The target is the flagellar secretion chaperone FliS from Comamonadaceae.

Target sequence: MYTPPSARVSAAYRQVDLSSQVMSASPHGLISLLFTELRTCLVGARDAVARKDVTAKVRLIGKASRLLDEGLIAGLDMRAGGALAENLHSLYSYCLVRLTQANAQNDAAVIDEVLKVLQPVMDGWTEIGNQART

Starting binder: MYEILAKLLYYLYMKDKNGEKLSEDEIEILFIGSLLLFVAIDDEDSEEYKFYEALFKIYKKKFKEYRKQ

Predicted structure:
Amino acid sequence: MYTPPSARVSAAYRQVDLSSQVMSASPHGLISLLFTELRTCLVGARDAVARKDVTAKVRLIGKASRLLDEGLIAGLDMRAGGALAENLHSLYSYCLVRLTQANAQNDAAVIDEVLKVLQPVMDGWTEIGNQART
Amino acid sequence: MYEILAKLLYYLYMKDKNGEKLSEDEIEILFIGSLLLFVAIDDEDSEEYKFYEALFKIYKKKFKEYRKQ
Repeated sequence: MYTPPSARVSAAYRQVDLSSQVMSASPHGLISLLFTELRTCLVGARDAVARKDVTAKVRLIGKASRLLDEGLIAGLDMRAGGALAENLHSLYSYCLVRLTQANAQNDAAVIDEVLKVLQPVMDGWTEIGNQART
Repeated sequence: MYEILAKLLYYLYMKDKNGEKLSEDEIEILFIGSLLLFVAIDDEDSEEYKFYEALFKIYKKKFKEYRKQ
């Protein structure tokens, strides 16, 4: 079994502050952070294409694709989620295909299209969080 | 924020290892949180990357199994 890196966590911090942080953290908040990171990667990748930084482009598209596939798609409840889950799965899958194309073709406009396609999903997720915070 | 997330994941991971039952939310935090952490690490050979990737594989499976039931 893999052991956690001891240098990253203090036992004393775990007692009080971590309990408070656990109370404030939520799956909604982590998905919000995932969308923020996804957007950051996509903006960065678009900018990397524009400046012809191939290393940054490949890295950032790779990160965005992992967040989409391993986070958003993998997190969908296809059994309970009905038509919405199916639509989001199709949308995220479309985004993955487009990102592969953008990477292969160095096409910043395709990355921009992915950002635009995802914006309503991100806005809707934020709206749910705003309602829950009150 | 990633420092705070790492400490939270360690706490929840140790809770699970010690035999305490995790809620669906705690499993999802481990699943999504570990993804966010290992994707942020560029050195895929580092111990940190390997640890969070291993956590991710465990809790992605547990999360999907939790939702099946």

All structures and outcomes described here are computed predictions, and none has been measured.

Problem: The starting binder is the first baseline. What does Y11H, in helix 1, do to it?

Solution: Predicted binding is about the same, so the baseline stays. Tyr11 rests against the target's Leu18 and Val22, whereas histidine finds no lasting partner. That hydrophobic contact appears dispensable.

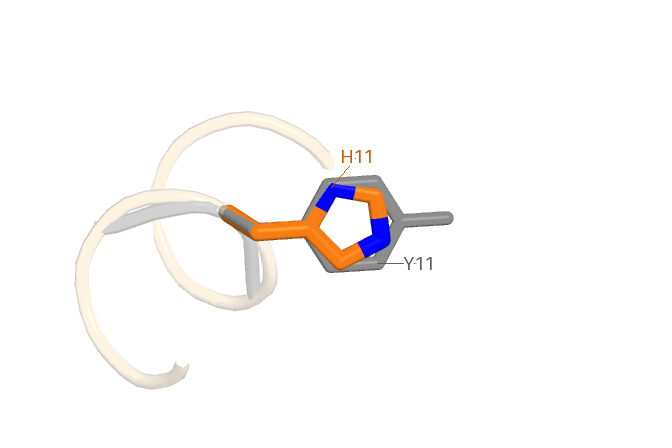
Y11H, with the old binder laid onto the new pose and no target residue near enough to draw; close-ups show old side chains in gray, new ones in orange and target residues in blue. Here and below, any dashes link polar atoms that lie close in one sampled model; the text follows the consensus of the predictions, so the two can differ.

Problem: How does M1Y, at the binder's N-terminus, fare?

Solution: The mutation is predicted to be deleterious and is dropped. Methionine grazes the target's Leu33, while tyrosine grazes its Gln21 instead. Such faint contacts do not explain the loss.

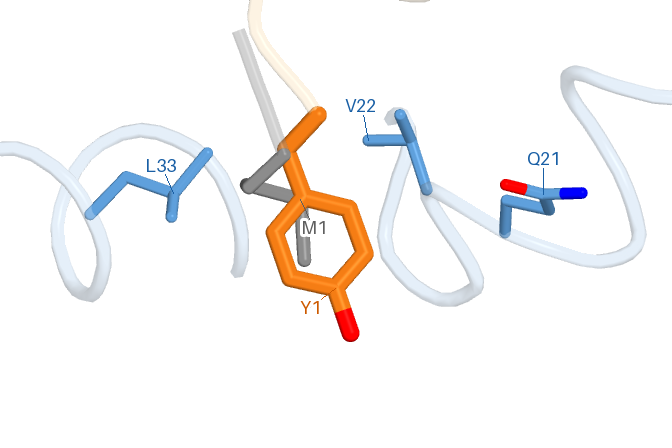
M1Y beside target residues Gln21, Val22 and Leu33.

Problem: E48R reverses a charge in helix 3. Does it matter?

Solution: It is predicted to be neutral and is not kept. Glu48 only brushes the target's Tyr2 and Pro5, and arginine makes no stable contact, so little seems to depend on this charge.

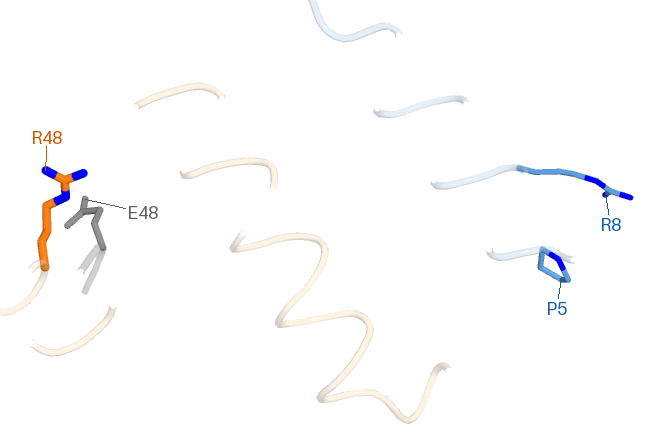
E48R with the target's Pro5 and Arg8.

Problem: What follows when L8R puts a long, charged side chain in helix 1?

Solution: Predicted binding is stronger, and this mutant becomes the baseline. Leucine lay against the target's Val22; arginine lies against its Ala25 and hydrogen-bonds to that residue's backbone. Arginine's reach and its ability to donate hydrogen bonds plausibly account for the gain.

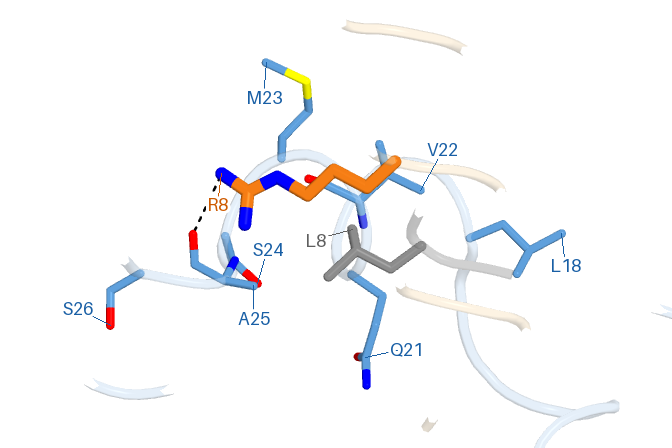
L8R with the target's Leu18 and the stretch from Gln21 to Ser26.

Problem: What is the effect of pairing L35A with F38D in helix 2?

Solution: The pair is predicted to be strongly deleterious and is discarded. Alanine gives up the contacts of Leu35 with the target's Leu67 and Glu70, while Asp38 trades aromatic packing against target Arg66 for a salt bridge. The binder's Lys60 and Lys64 also lose their respective partners, Glu70 and Ala74. Lost packing may outweigh the new charge pair, though neither mutation is tested alone.

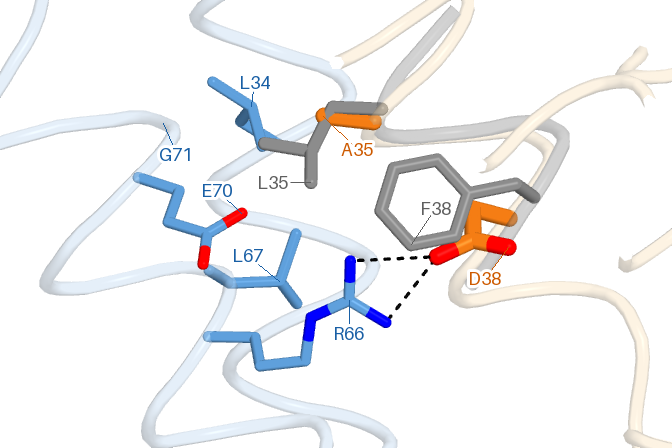
L35A and F38D near the target's Arg66, Leu67 and Glu70.

Problem: A mutant combines I4V in helix 1 with F31L and L35A in helix 2. How does it compare?

Solution: Predicted binding is much weaker, and the baseline stands. Ile4 had skimmed the target's Val22, Phe31 had covered its Ala74 and Gly75, and Leu35 had met its Leu67 and Glu70. The mutant cannot be placed reliably on the target. Shrinking the helix 2 side chains may remove too much hydrophobic surface, but the blame cannot be apportioned.

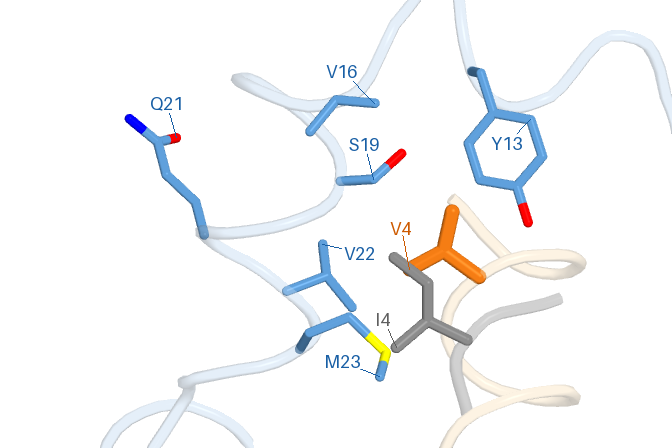
I4V with target residues including Ser19, Val22 and Met23.

Problem: What happens with G33P in helix 2, plus E47M and F51D in helix 3?

Solution: This set is predicted to be highly deleterious and is rejected. Gly33 lightly touched the target's Leu30, and the other two positions had no persistent contacts. No dependable bound arrangement emerges for the mutant. Proline could distort the main binding helix, although the other mutations may contribute.

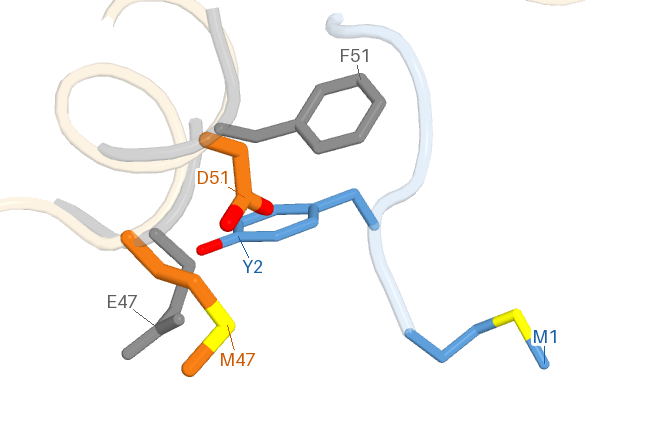
F51D and E47M, with the mutant laid onto the earlier design's pose, near the target's Met1 and Tyr2.

Problem: E3A and K7M remove two charges from helix 1. What results?

Solution: Predicted binding is far weaker, so neither is kept. The original residues had no stable target partners, and Ala3 has none either. Met7 gains contact with the target's Tyr13, while binder Leu36 loses target Glu37. These changes do not readily explain so large a drop.

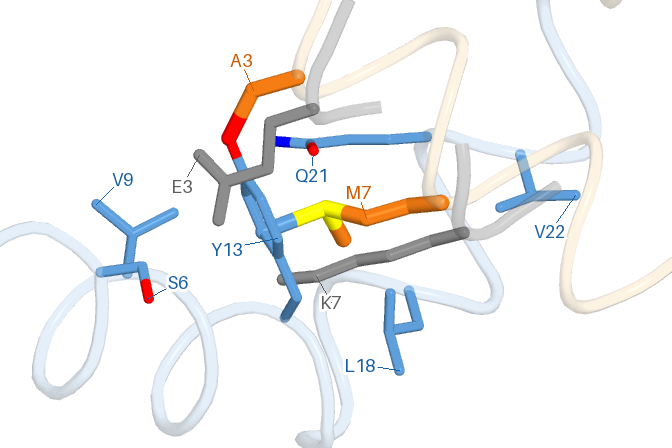
K7M and E3A with target residues including Val9, Tyr13 and Leu18.

Problem: How does the baseline respond to L36G in helix 2, with E47L and Y52F in helix 3?

Solution: The combination is predicted to be severely deleterious and is set aside. Leu36 had nestled against the target's Leu33, Leu34 and Glu37, while Glu47 and Tyr52 held no regular contacts. The mutant's placement is uncertain. Glycine removes the side chain and favors helices poorly, making L36G the likeliest cause, though an unproven one.

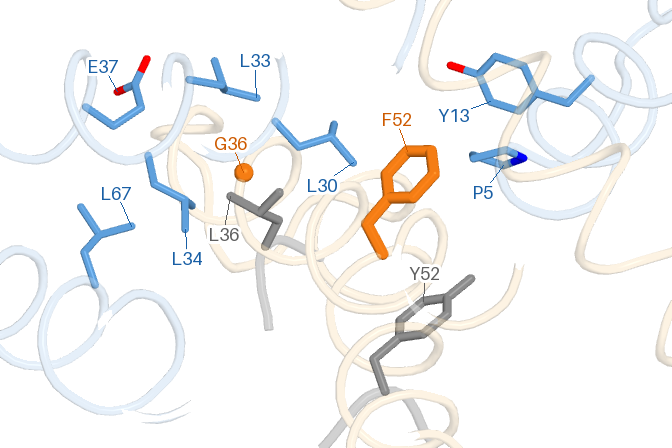
L36G and Y52F with target residues including Leu33, Leu34 and Glu37.

Problem: What do L5V in helix 1 and F51I in helix 3 do together?

Solution: Predicted binding hardly changes, and the baseline is retained. Valine meets the target's Leu30 as leucine did, and position 51 stays unengaged. The binder shifts: its Arg8 loses the hydrogen bond to Ala25, while its Leu36 reaches target Leu30 and its Arg67 bonds to the backbone of target Leu76. These changes may offset one another.

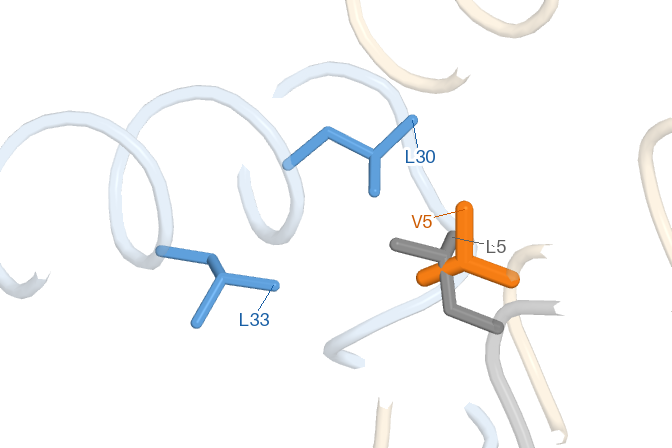
L5V beside the target's Leu30 and Leu33.

Problem: L36Y places an aromatic ring in helix 2. What is the outcome?

Solution: Much weaker binding is predicted, so leucine stays. Tyrosine touches the same target residues, Leu33, Leu34 and Glu37, and binder Leu35 gains target Leu34. However, the binder's Tyr2 loses its hydrogen bond to Glu37, and its Arg8 no longer rests on Ala25. The site seems sized for leucine, with a larger ring unsettling the surrounding fit.

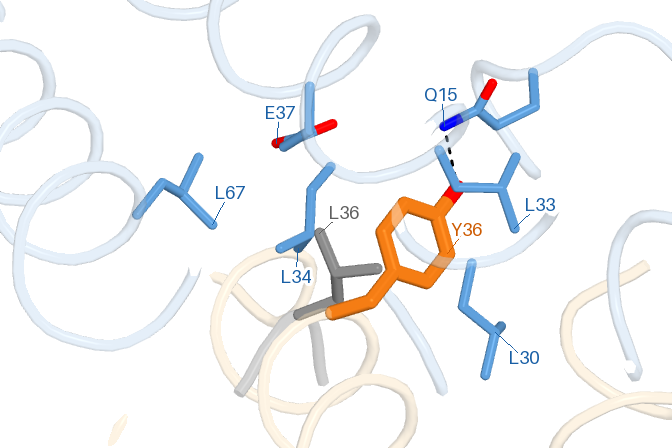
L36Y among the target's Leu30, Leu33, Leu34, Glu37 and Leu67.

Problem: Consider Y10K in helix 1 with E53K and L55V in helix 3. How does this mutant fare?

Solution: It is predicted to be beneficial, and all three mutations join L8R in the baseline. Positions 10 and 55 have no lasting target contact before or after. Glu53 had grazed the target's Arg66, and Lys53 now puts a like charge near it, while binder Arg8 loses its packing against Ala25. The contacts do not explain the improvement.

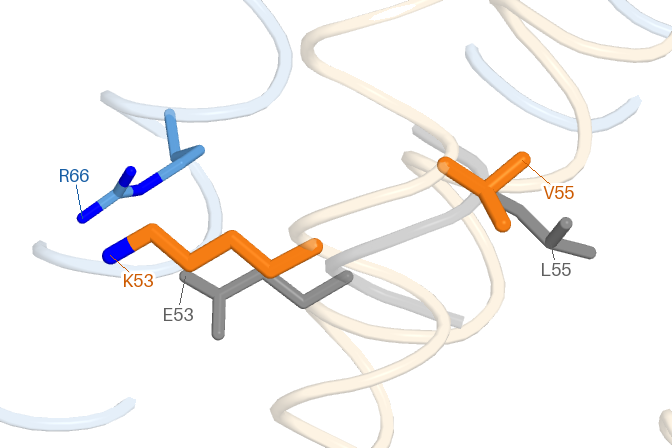
E53K and L55V with the target's Arg66.

Problem: What comes of Y2K and R8F, both in helix 1?

Solution: Predicted binding is far weaker, and the baseline holds. Tyr2 had both leaned on and hydrogen-bonded to the target's Glu37; lysine does neither, and binder Leu36 loses Glu37 too. Phe8 sits against target Ala25, where arginine had only skimmed Val22 through Ala25. Disruption around Glu37 may contribute, but so may the loss of arginine's polar tip.

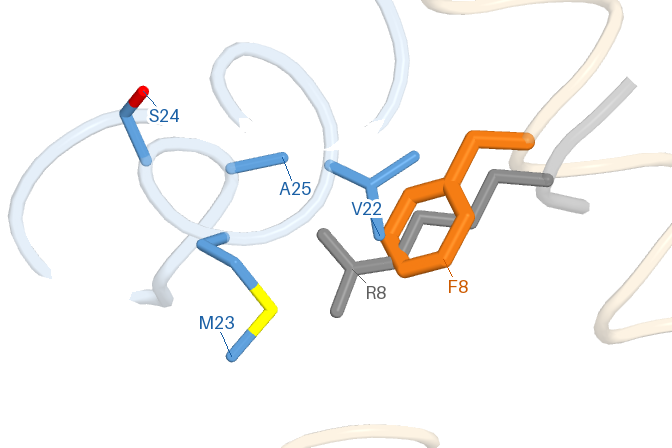
R8F beside the target's Val22, Met23, Ser24 and Ala25.

Problem: I4E and R8L in helix 1 accompany F38Q in helix 2. What is their net effect?

Solution: They are predicted to be deleterious and are not adopted. Glu4 loses isoleucine's faint contacts with the target's Ser19, Val22 and Met23, and Leu8 only brushes its Ser24 and Ala25. Gln38 turns a slight contact with target Arg66 into a hydrogen bond, but the binder's Val39 loses Arg66 and its Leu36 loses Glu37. Undoing L8R plausibly explains part of the decline.

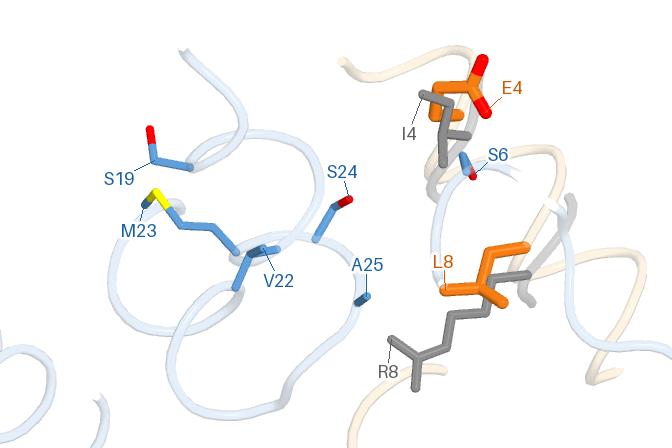
I4E and R8L with target residues including Ser19, Val22, Ser24 and Ala25.

Problem: Does K53H, in helix 3, alter predicted binding?

Solution: The mutation is predicted to be neutral, and Lys53 remains. Histidine removes the like-charge approach to the target's Arg66 and forms no steady contact of its own. Any repulsion there appears to cost little.

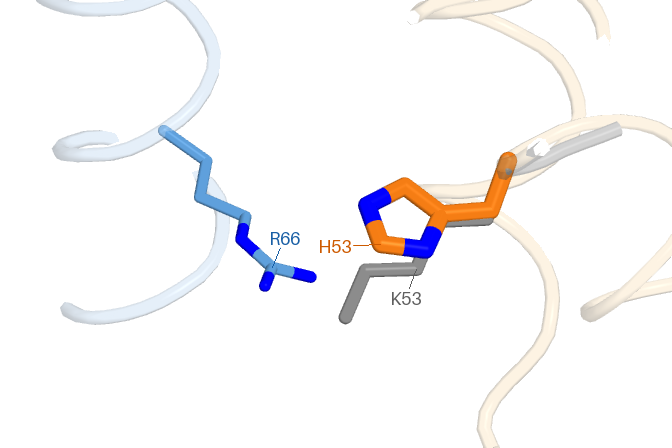
K53H with the target's Arg66.

Problem: How do F56H and K68A, both in helix 3, compare with the baseline?

Solution: Predicted binding is stronger, and both are carried forward. His56 keeps phenylalanine's contact with the target's Glu70 and adds a hydrogen bond to its backbone. Ala68 grazes target Arg79, where lysine had no fixed partner, and binder Lys60 gains contact with Ala74. A ring that both packs and hydrogen-bonds may suit this site, though the two mutations' effects cannot be separated.

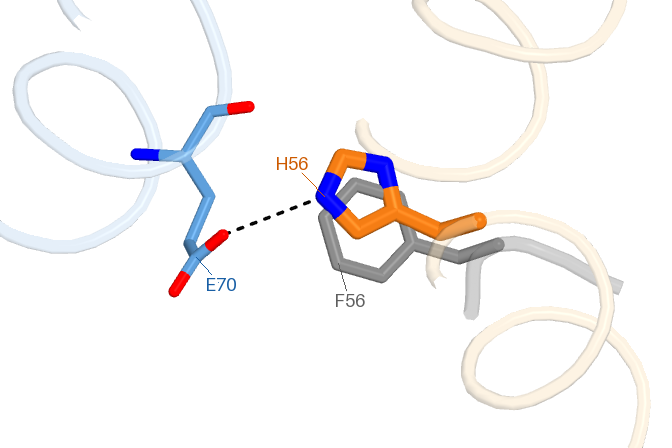
F56H beside the target's Glu70.

Problem: What happens with E28Y and F38M in helix 2 and F63L in helix 3?

Solution: Predicted binding is essentially unchanged, so the baseline stays. Tyr28 keeps glutamate's contact with the target's Pro27 and adds Ile31. Position 38 still just touches target Arg66, and Leu63 loses a faint contact with Gly75. Elsewhere, the binder's Leu35 and Leu36 gain Arg66 and Leu30, respectively, and its Glu24 nears the like-charged Asp77. Its Tyr2 hydrogen bond and Leu36 packing with Glu37 disappear, as does its Val39 contact with Arg66. Gains may balance losses, and the Glu37 contacts alone evidently do not decide an outcome.

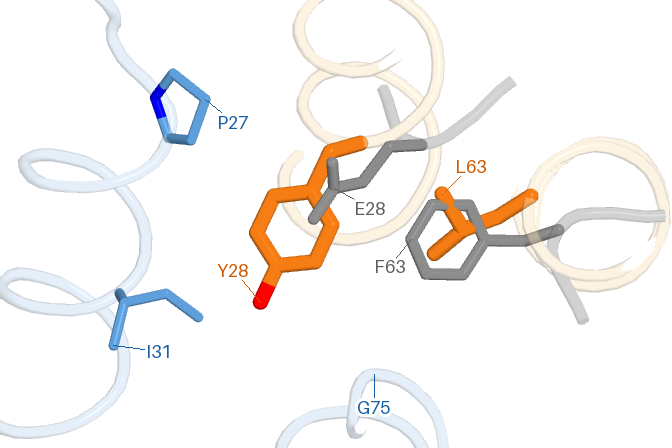
E28Y and F63L with the target's Pro27, Ile31 and Gly75.

The best design overall carries L8R, Y10K, E53K, L55V, F56H and K68A, and its predicted binding is much stronger than the starting binder's, with a confidently modelled interface.

Final binder: MYEILAKRLKYLYMKDKNGEKLSEDEIEILFIGSLLLFVAIDDEDSEEYKFYKAVHKIYKKKFKEYRAQ

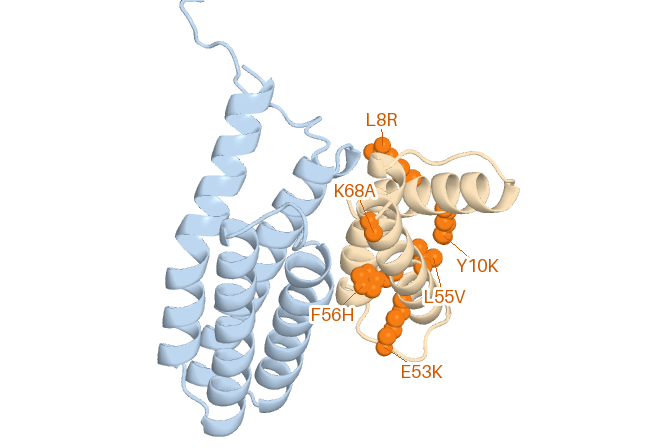
The final complex, with the target in pale blue, the binder in pale orange and side chains that differ from the start as orange spheres.

Against FliS, the predictions favor a hydrophobic face on binder helix 2. Its Ile29, Ile32 and Leu36 cover the target's Pro27, Leu30, Leu33 and Leu34, while its Phe31, Leu35 and Val39 line the target surface from Lys63 to Gly75. Leucine is the preferred residue among those tried at binder positions 35 and 36.

Around that core, the predictions favor side chains that form hydrogen bonds: arginine at binder position 8 for the target backbone at Ser24 and Ala25 and, less certainly, tyrosine at 2 for Glu37 and histidine at 56 for Glu70. The final model also pairs the binder's Asp42 and Glu44 with the target's basic Arg59, Lys63 and Arg66, and binder Lys60 with Glu70, although these positions were never mutated.

Binder positions 11 and 48 tolerate the changes tried. The predictions argue against tyrosine at 1 or 36 and, from combined mutants only, against shrinking the core side chains, putting proline in helix 2 or replacing Glu3 and Lys7 with nonpolar residues. An added contact is not enough to improve predicted binding, since several mutants gain one and still fare worse.